A binder for a DNA-binding helix-turn-helix protein from Erysipelotrichales has a mixed surface to deal with. The site combines positively charged side chains, polar amides and patches of hydrocarbon, spread over both helices and loops. Covering hydrocarbon is usually favorable, but covering a charge or an amide is costly unless the binder replaces the water it displaces with a suitable partner.

The target sequence, which may be one domain of the protein, is: MESNKSTRIRPIPYDKEDKELLKEMGKKINRLRVEKNLTQNELANMAGVHKNFICIIENGVQNPSLLSLYHIIRVLDTSLYEFFGGIYGK

The starting design, an 80-residue minibinder, is: SSERREKALEIHREYIGGENLNIFQRVLDLVEDIKDSDDSDEDKEDMIDEVVANFVYSIVDDEDEADEYADELIDVLLEQ

In silico complex, binder last:
Amino acid sequence: MESNKSTRIRPIPYDKEDKELLKEMGKKINRLRVEKNLTQNELANMAGVHKNFICIIENGVQNPSLLSLYHIIRVLDTSLYEFFGGIYGK
Amino acid sequence: SSERREKALEIHREYIGGENLNIFQRVLDLVEDIKDSDDSDEDKEDMIDEVVANFVYSIVDDEDEADEYADELIDVLLEQ
């Protein structure tokens, strides 16, 4: 096998609006978690995700799957509708 | 894993000069969590690829640089 690079699907880097969305999502998850007095590890365990996943999401450097996000915000007692309503509403 | 972590840190310094080091170390911790999980080897490889690529593409603007950085990190992190 000459190279594995030619077989990988390579997305383009995230644009400015994408990065802003990831940062705003992370900020909101952090705020909701702190309001519930949960550590990052406690949230991860309750949501069924790996323990450091919450940290990198809150810092805006992870594009979580829709279902991973849903599992996280469900623990935070919100819905996809409520969660995103504040982010897009200016 | 100590040797793998040091190689990953060298690549990090080469490509982005040590910026975002604290969050990069959290990414490395997540990779170790995935490696320690009950998931299949194939699923672990897919998860590590996705996590690293997401990190790189969120901080690097140049497409060619991002691809090169991601490839080097993933290759090192998937080694035994």
């Amino acid at each position: 096998m000459e190279s594995n690079k030619s077989t990988r699907i390579r997305p383009i880097p995230y644009d400015k609006e994408d990065k802003e969305l990831l940062k705003e999502m992370g900020k909101k998850i952090n705020r909701l978690r702190v309001e519930k007095n949960l550590t990052q590890n406690e949230l991860a365990n309750m949501a069924g995700v790996h323990k450091n996943f919450i940290c990198i999401i809150e810092n805006g450097v992870q594009n979580p799957s829709l279902l991973s996000l849903y599992h996280i915000i469900r623990v935070l007692d919100t819905s996809l509708y409520e969660f995103f309503g504040g982010i897009y509403g200016k | 894993s100590s040797e793998r972590r040091e190689k990953a840190l060298e690549i990090h310094r080469e490509y982005i000069g040590g910026e975002n080091l604290n969050i990069f170390q959290r990414v490395l911790d997540l990779v170790e969590d995935i490696k320690d999980s009950d998931d299949s080897d194939e699923d672990k490889e897919d998860m590590i690829d996705e996590v690293v690529a997401n990190f790189v593409y969120s901080i690097v603007d140049d497409e060619d640089e991002a691809d090169e950085y991601a490839d080097e990190l993933i290759d090192v992190l998937l080694e035994q």

Nothing here is measured in a lab: the structures are computed, and every effect is judged from a model's assessment of the interface.

At the start, the binder's helix 2 lies against the target's stretch from H50 to V61. Helix 3 meets target P11, P13, Y14, V61 and Q62, and helix 4 offers acidic side chains to target R8 and R10. Each round applies a pair of substitutions to the working design, the best one so far, and is compared with it. Substitutions always refer to the binder.

Round 1 makes R26E in helix 2 and V60Q in a loop. R26 rests on target C55, while V60 only grazes target P13 and K19. The pair is predicted to be tolerated, and the working design stays unchanged. E26 keeps the C55 contact and hydrogen-bonds to target N52, though binder D33 loses its own bond there. Q60 remains peripheral. Position 26 seems not to need a positive charge here.

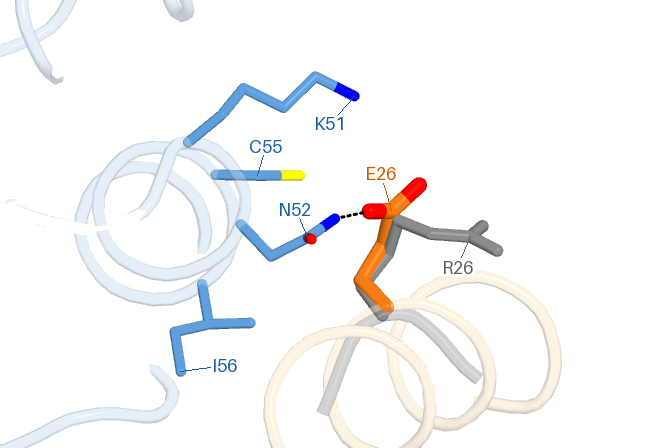
R26E near target K51, N52, C55 and I56, with the old side chain in gray, the new one in orange and target residues in blue. In every panel, a dashed line is a polar contact in that particular model; the text goes by what most predictions agree on, which may be fewer bonds.

Round 2 tries M47Y and F55Q in helix 3, where M47 brushes target H50 and F55 lies against target V61. The result is predicted to be damaging. The model cannot place the binder reliably, leaving no new contacts to read. Replacing a ring with an amide beside valine plausibly costs hydrophobic contact, although M47Y may contribute.

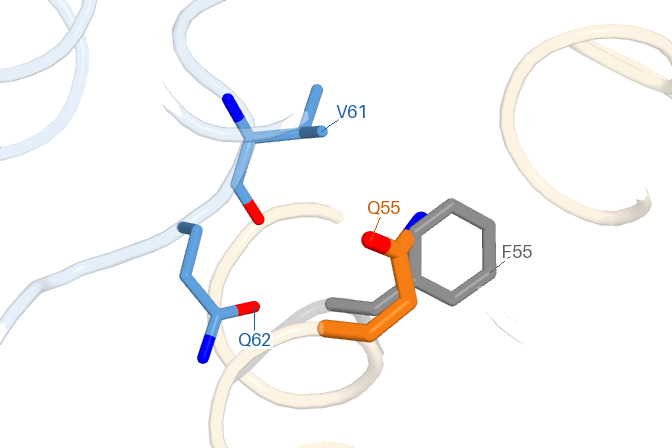
F55Q with target V61 and Q62.

Round 3 pairs E50S with N54L, also in helix 3. E50 just reaches target Q62, and N54 hydrogen-bonds to target Y14 and Q62. This is predicted to be severely damaging, with no dependable binding pose. Leucine cannot make those bonds and may crowd the spot, but its effect cannot be separated from the serine's.

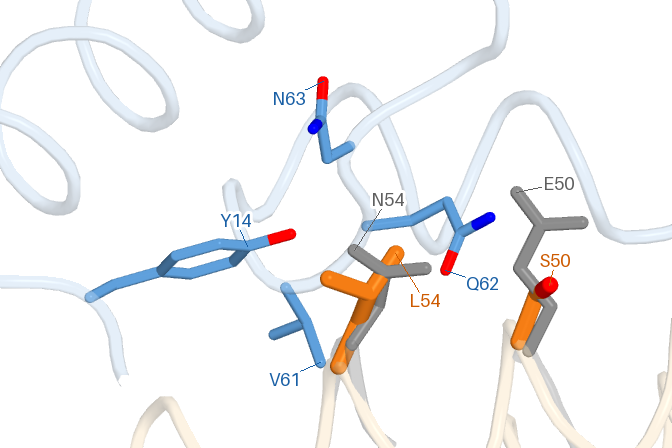
N54L and E50S near target Y14, Q62 and N63.

In round 4, D29H and D67Y replace aspartates in helices 2 and 4 that skim target N52 and R10, respectively. Both together are predicted to be tolerated, and are not adopted. H29 stays marginal and Y67 settles on target P13. Lost contacts, including binder I23's with target I56, may offset that addition.

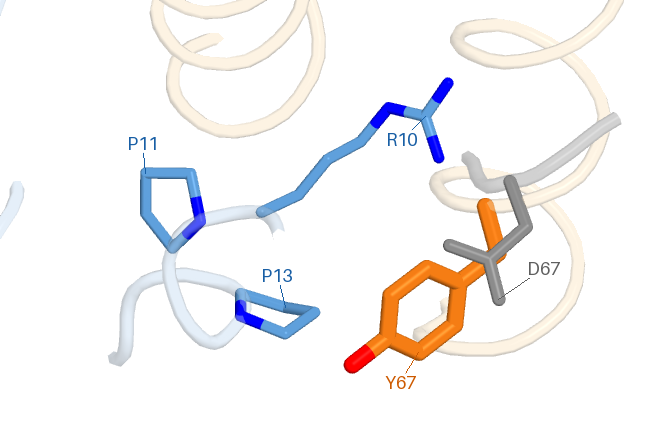
D67Y with target R10, P11 and P13.

Round 5 combines D33L with N54Q. In helix 2, D33 forms a salt bridge with target K51 and a hydrogen bond with target N52, while N54 bonds to target Y14 and Q62. The change is predicted to be damaging, and the binder's placement becomes uncertain. Leucine gives up D33's polar interactions, and glutamine may be too long for position 54.

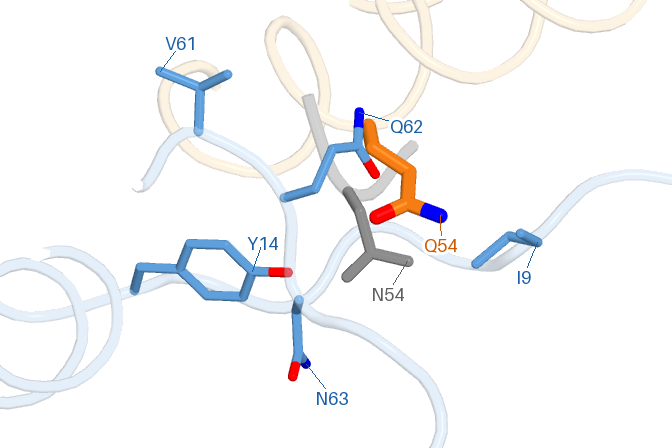
N54Q among target Y14, V61, Q62 and N63.

Round 6 brings S58A and D71N. S58, in helix 3, touches target Y14 and V61, and D71, in helix 4, forms a salt bridge with target R10. These are predicted to be tolerated, leaving the working design as it is. A58 retains V61, while N71 has no lasting contact. In this design, the serine hydroxyl and that salt bridge both appear dispensable.

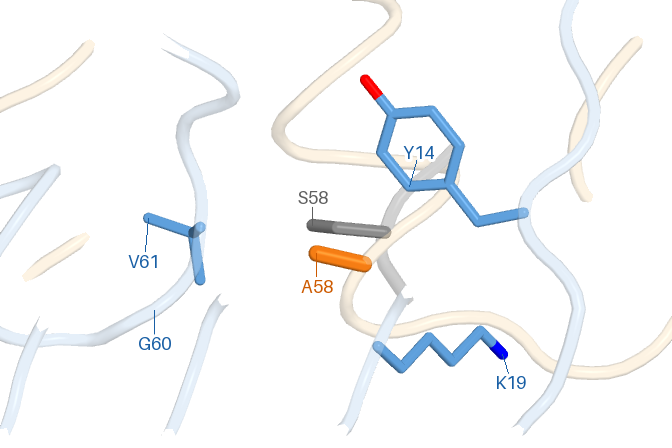
S58A near target Y14, K19 and V61.

Round 7 introduces tyrosines through I34Y and E50Y. I34, in helix 2, leans on target H50, and binder E50 grazes target Q62. The combination is predicted to be tolerated and is not kept. Y50 hydrogen-bonds to the backbone of target N63, but Y34 loses steady contact and binder L30 slips off target F53 and I56. Gains and losses may cancel.

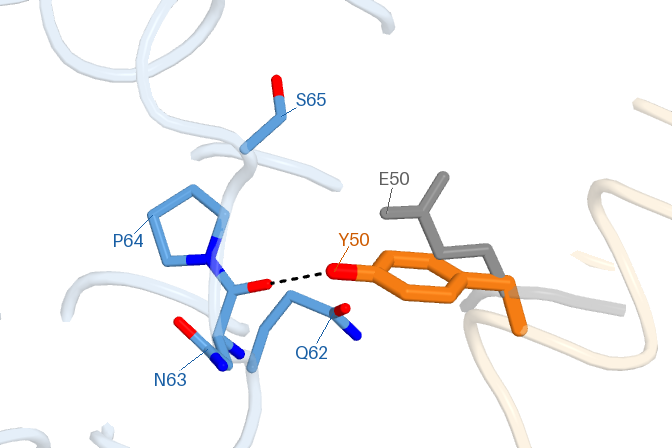
E50Y beside target Q62, N63 and P64.

Round 8 tests A53Y in helix 3 and A66S in helix 4. A53 has no steady partner, and A66 lightly touches target P13. The pair is predicted to be strongly advantageous and becomes the working design. Y53 lies against target R8, R10 and P11, and binder D67 gains a salt bridge with R10. Aromatic rings sit well against proline and arginine, so filling this space is the likely benefit. S66 makes no stable contact, though its share is untested.

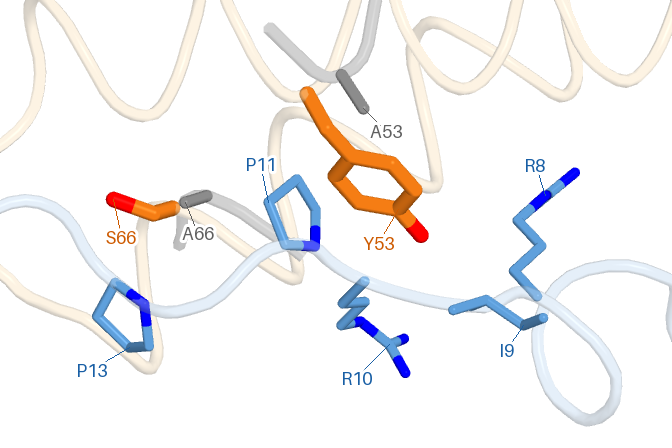
A53Y and A66S with target R8, R10, P11 and P13.

Round 9 makes N54H and D71L. N54 bonds to target Y14 and Q62, and D71 now touches target K5 and forms salt bridges with R8 and R10. The outcome is predicted to be damaging. H54 keeps the Y14 bond and reaches target P11 and N63, but L71 hardly meets R8, and binder D75 also loses its bridge there. Weaker charge pairing, or crowding at 54, could outweigh the added contacts.

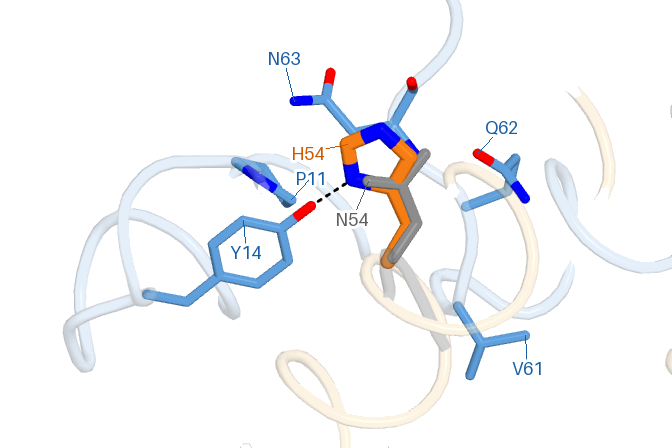
N54H among target P11, Y14, Q62 and N63.

Round 10 couples S58D with D71N, changing the serine against target V61 and the aspartate that bridges target R8 and R10. It is predicted to be very damaging, and no trustworthy pose emerges. A carboxylate may fit poorly beside valine. D71N was tolerated earlier, but D71 has since gained partners, so both could matter.

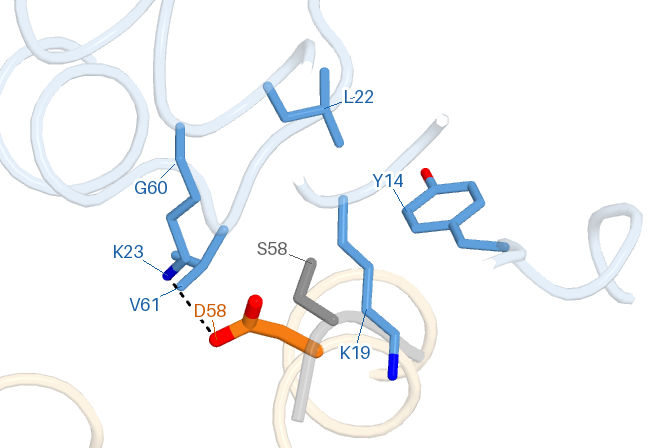
S58D near target Y14, K19, L22 and V61.

Round 11 applies D49A and S58K in helix 3. D49 has a salt bridge with target R8, and S58 touches target V61. Again the change is predicted to be severely damaging. A49 loses the bridge. K58 contacts target K19, G60 and V61 and bonds to the G60 backbone, but brings like charges together. That repulsion, the extra bulk or the missing bridge could be responsible.

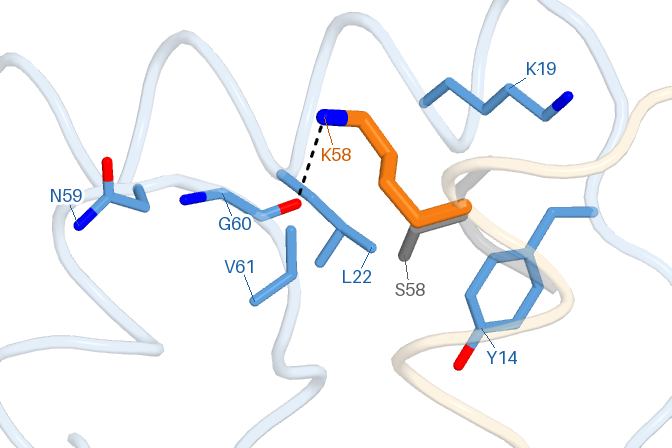
S58K with target K19, G60 and V61.

In round 12, R26E returns alongside S58V, at the positions touching target C55 and V61. The pair is predicted to be damaging. E26 again bonds to target N52 as binder D33 lets go. V58 contacts target Y14 and V61, with a backbone hydrogen bond to K19. Since R26E was tolerated in an earlier design, suspicion falls on valine: position 58 may accept only very small residues.

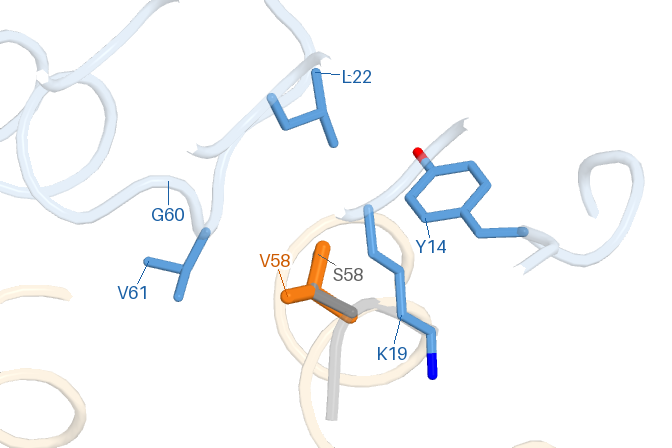
S58V with target Y14, K19 and V61.

Round 13 uses V51L and D71Y. V51, in helix 3, brushes target I56 and Q62, while D71 engages target K5, R8 and R10. This is predicted to be damaging. L51 adds nothing evident, Y71 keeps only K5, and binder Y53 and I74 lose contact with R8. The aspartate may help hold that arginine where its neighbors can reach it.

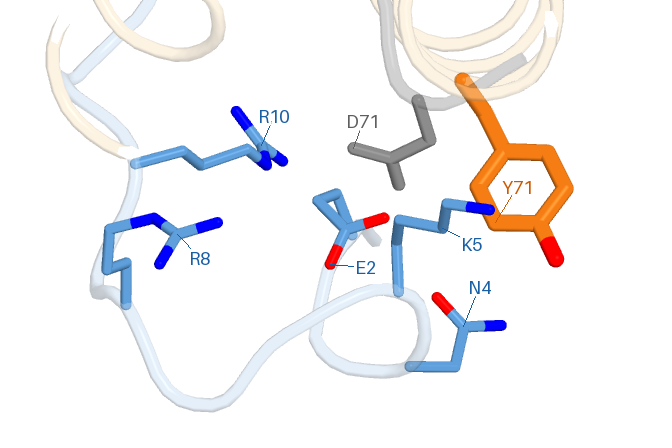
D71Y near target K5, R8 and R10.

Round 14 joins R26E to L30R in helix 2. R26 touches target C55, and L30 nestles against target H50, F53 and I56. The substitutions are predicted to be highly damaging. E26 keeps C55, but R30 trades the leucine's partners for target N52. A charged side chain probably suits this largely hydrophobic patch poorly.

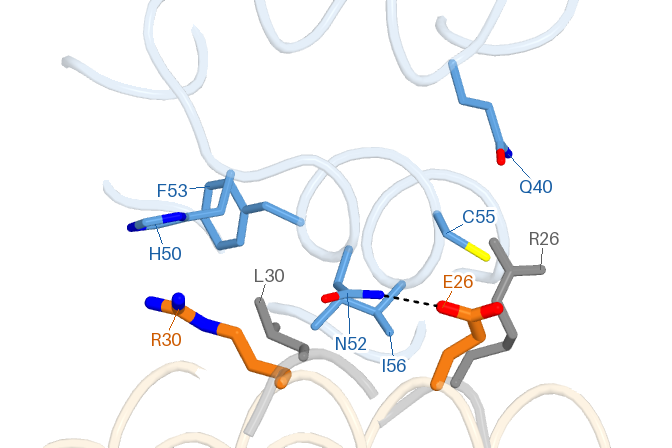
L30R and R26E with target H50, N52, F53, C55 and I56.

Round 15 tries L30Y with N54A. L30 sits against target H50, F53 and I56, and N54 hydrogen-bonds to target Y14 and Q62. Predicted to be advantageous, the pair joins the working design. Y30 keeps the leucine's partners and adds target N52, probably covering the patch more fully. A54 simply touches Q62. The asparagine's bonds are therefore not essential here, and bulk may better explain the earlier results at 54, though neither substitution is tested alone.

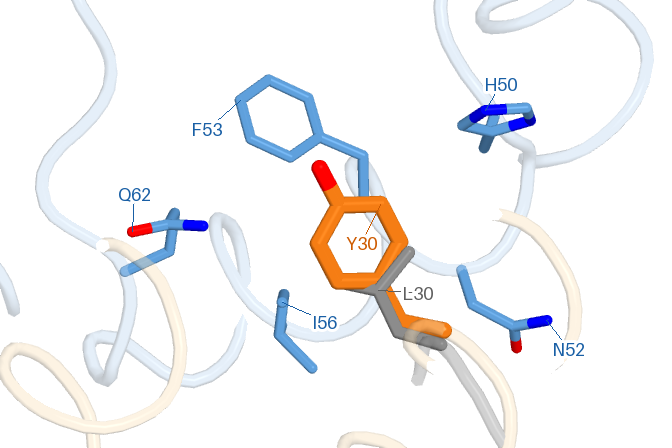
L30Y against target H50, N52, F53 and I56.

Round 16 makes D29L and Y57R. D29 skims target N52, while Y57, in helix 3, lies along the target loop from P11 to Y14. The result is predicted to be severely damaging. L29 contacts N52, and R57 bonds to the P11 backbone and touches P13, but loses I12 and Y14. Binder F55 also loses its backbone bond to target V61. The broad ring likely fits this proline-rich loop better than a flexible, charged chain.

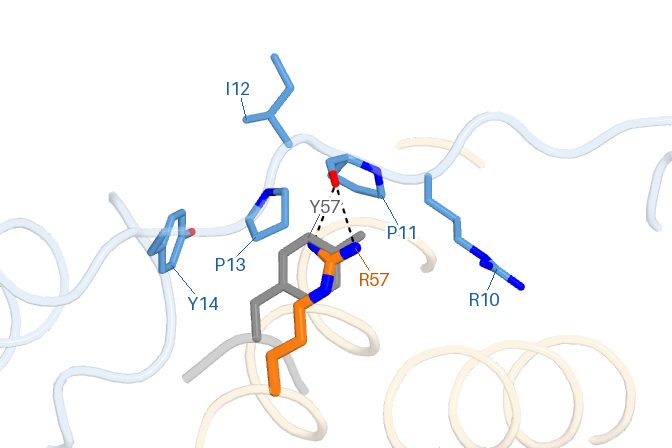
Y57R along target P11, I12, P13 and Y14.

Round 17 adds a carbon at each site with V27I and D71E. V27, in helix 2, just reaches target I56, and D71 meets target K5, R8 and R10. These are predicted to be damaging. I27 makes fuller contact with I56, while E71 retains only the R10 bridge. The charge is unchanged, suggesting that length matters at 71, although binder D49 regains a bridge to R8 and I27 could share the blame.

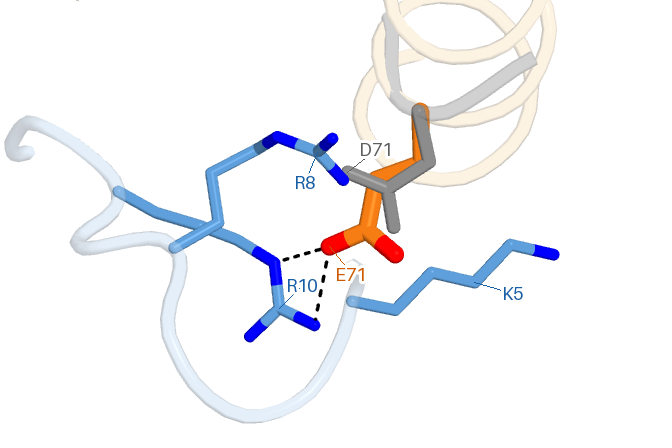
D71E with target K5, R8 and R10.

Round 18 combines S37D, in a loop, with E50H. S37 grazes target H50, and binder E50 lightly touches target Q62, N63 and S65. The pair is predicted to be advantageous and is carried forward. D37 hydrogen-bonds to the target's H50, while the binder's new H50 bonds to target Q62 and the N63 backbone. Both turn glancing contacts into specific polar ones, so either may supply the gain.

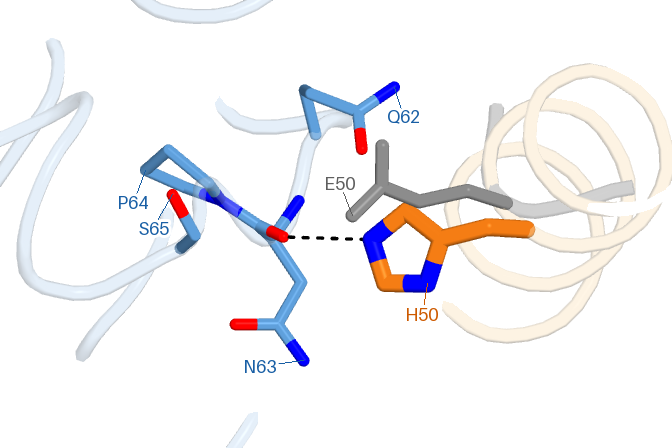
E50H beside target Q62, N63 and S65.

Round 19 tests R26Q and D33W. R26 rests on target C55, and D33 touches target H50 and bonds to N52. The change is predicted to be strongly damaging. Q26 keeps C55 and bonds to N52. W33 touches target H50, but binder D37 loses that histidine and Y30 loses target I56. The bulky tryptophan probably disturbs its neighbors, though R26Q is not isolated.

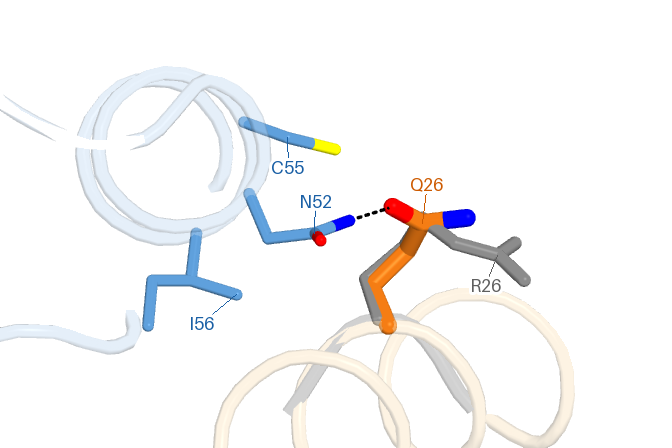
R26Q with target N52, C55 and I56.

The best design is the one from round 18, carrying L30Y, S37D, E50H, A53Y, N54A and A66S. Its modelled interface is confident and rates far above the starting one.

Its sequence is: SSERREKALEIHREYIGGENLNIFQRVLDYVEDIKDDDDSDEDKEDMIDHVVYAFVYSIVDDEDESDEYADELIDVLLEQ

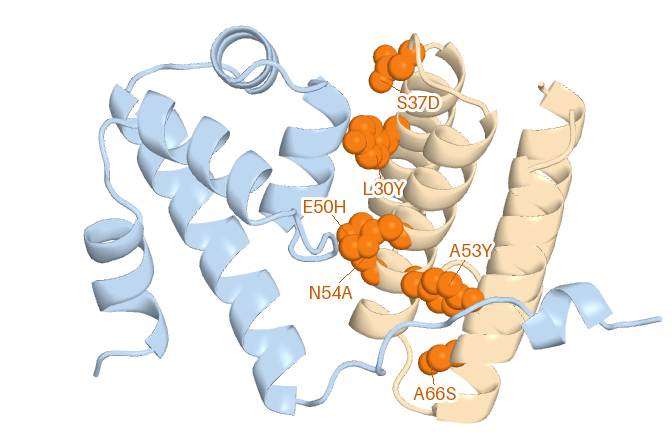
The final complex, with the target in pale blue, the binder in pale orange and side chains that differ from the start as orange spheres.

For this target, the predictions favor aromatic side chains at binder position 53, against target R8, R10 and P11, at 57, along the P11 to Y14 loop, and at 30, over target H50, F53 and I56. Hydrophobic I23 and F55 cover target V61, and nearby positions 54 and 58 seem best kept small.

Around these, the predictions favor well-placed polar groups: aspartate at binder 71, supported by D67 and D75, for the target's R8 and R10; aspartates at 33 and 37 for target N52 and H50; and histidine at binder 50 for target Q62 and N63. They argue against arginine at 30 or 57, glutamine at 55, bulk at 33, 54 or 58, and replacing D71 once Y53 is present. Because substitutions came in pairs, each of these preferences remains an inference.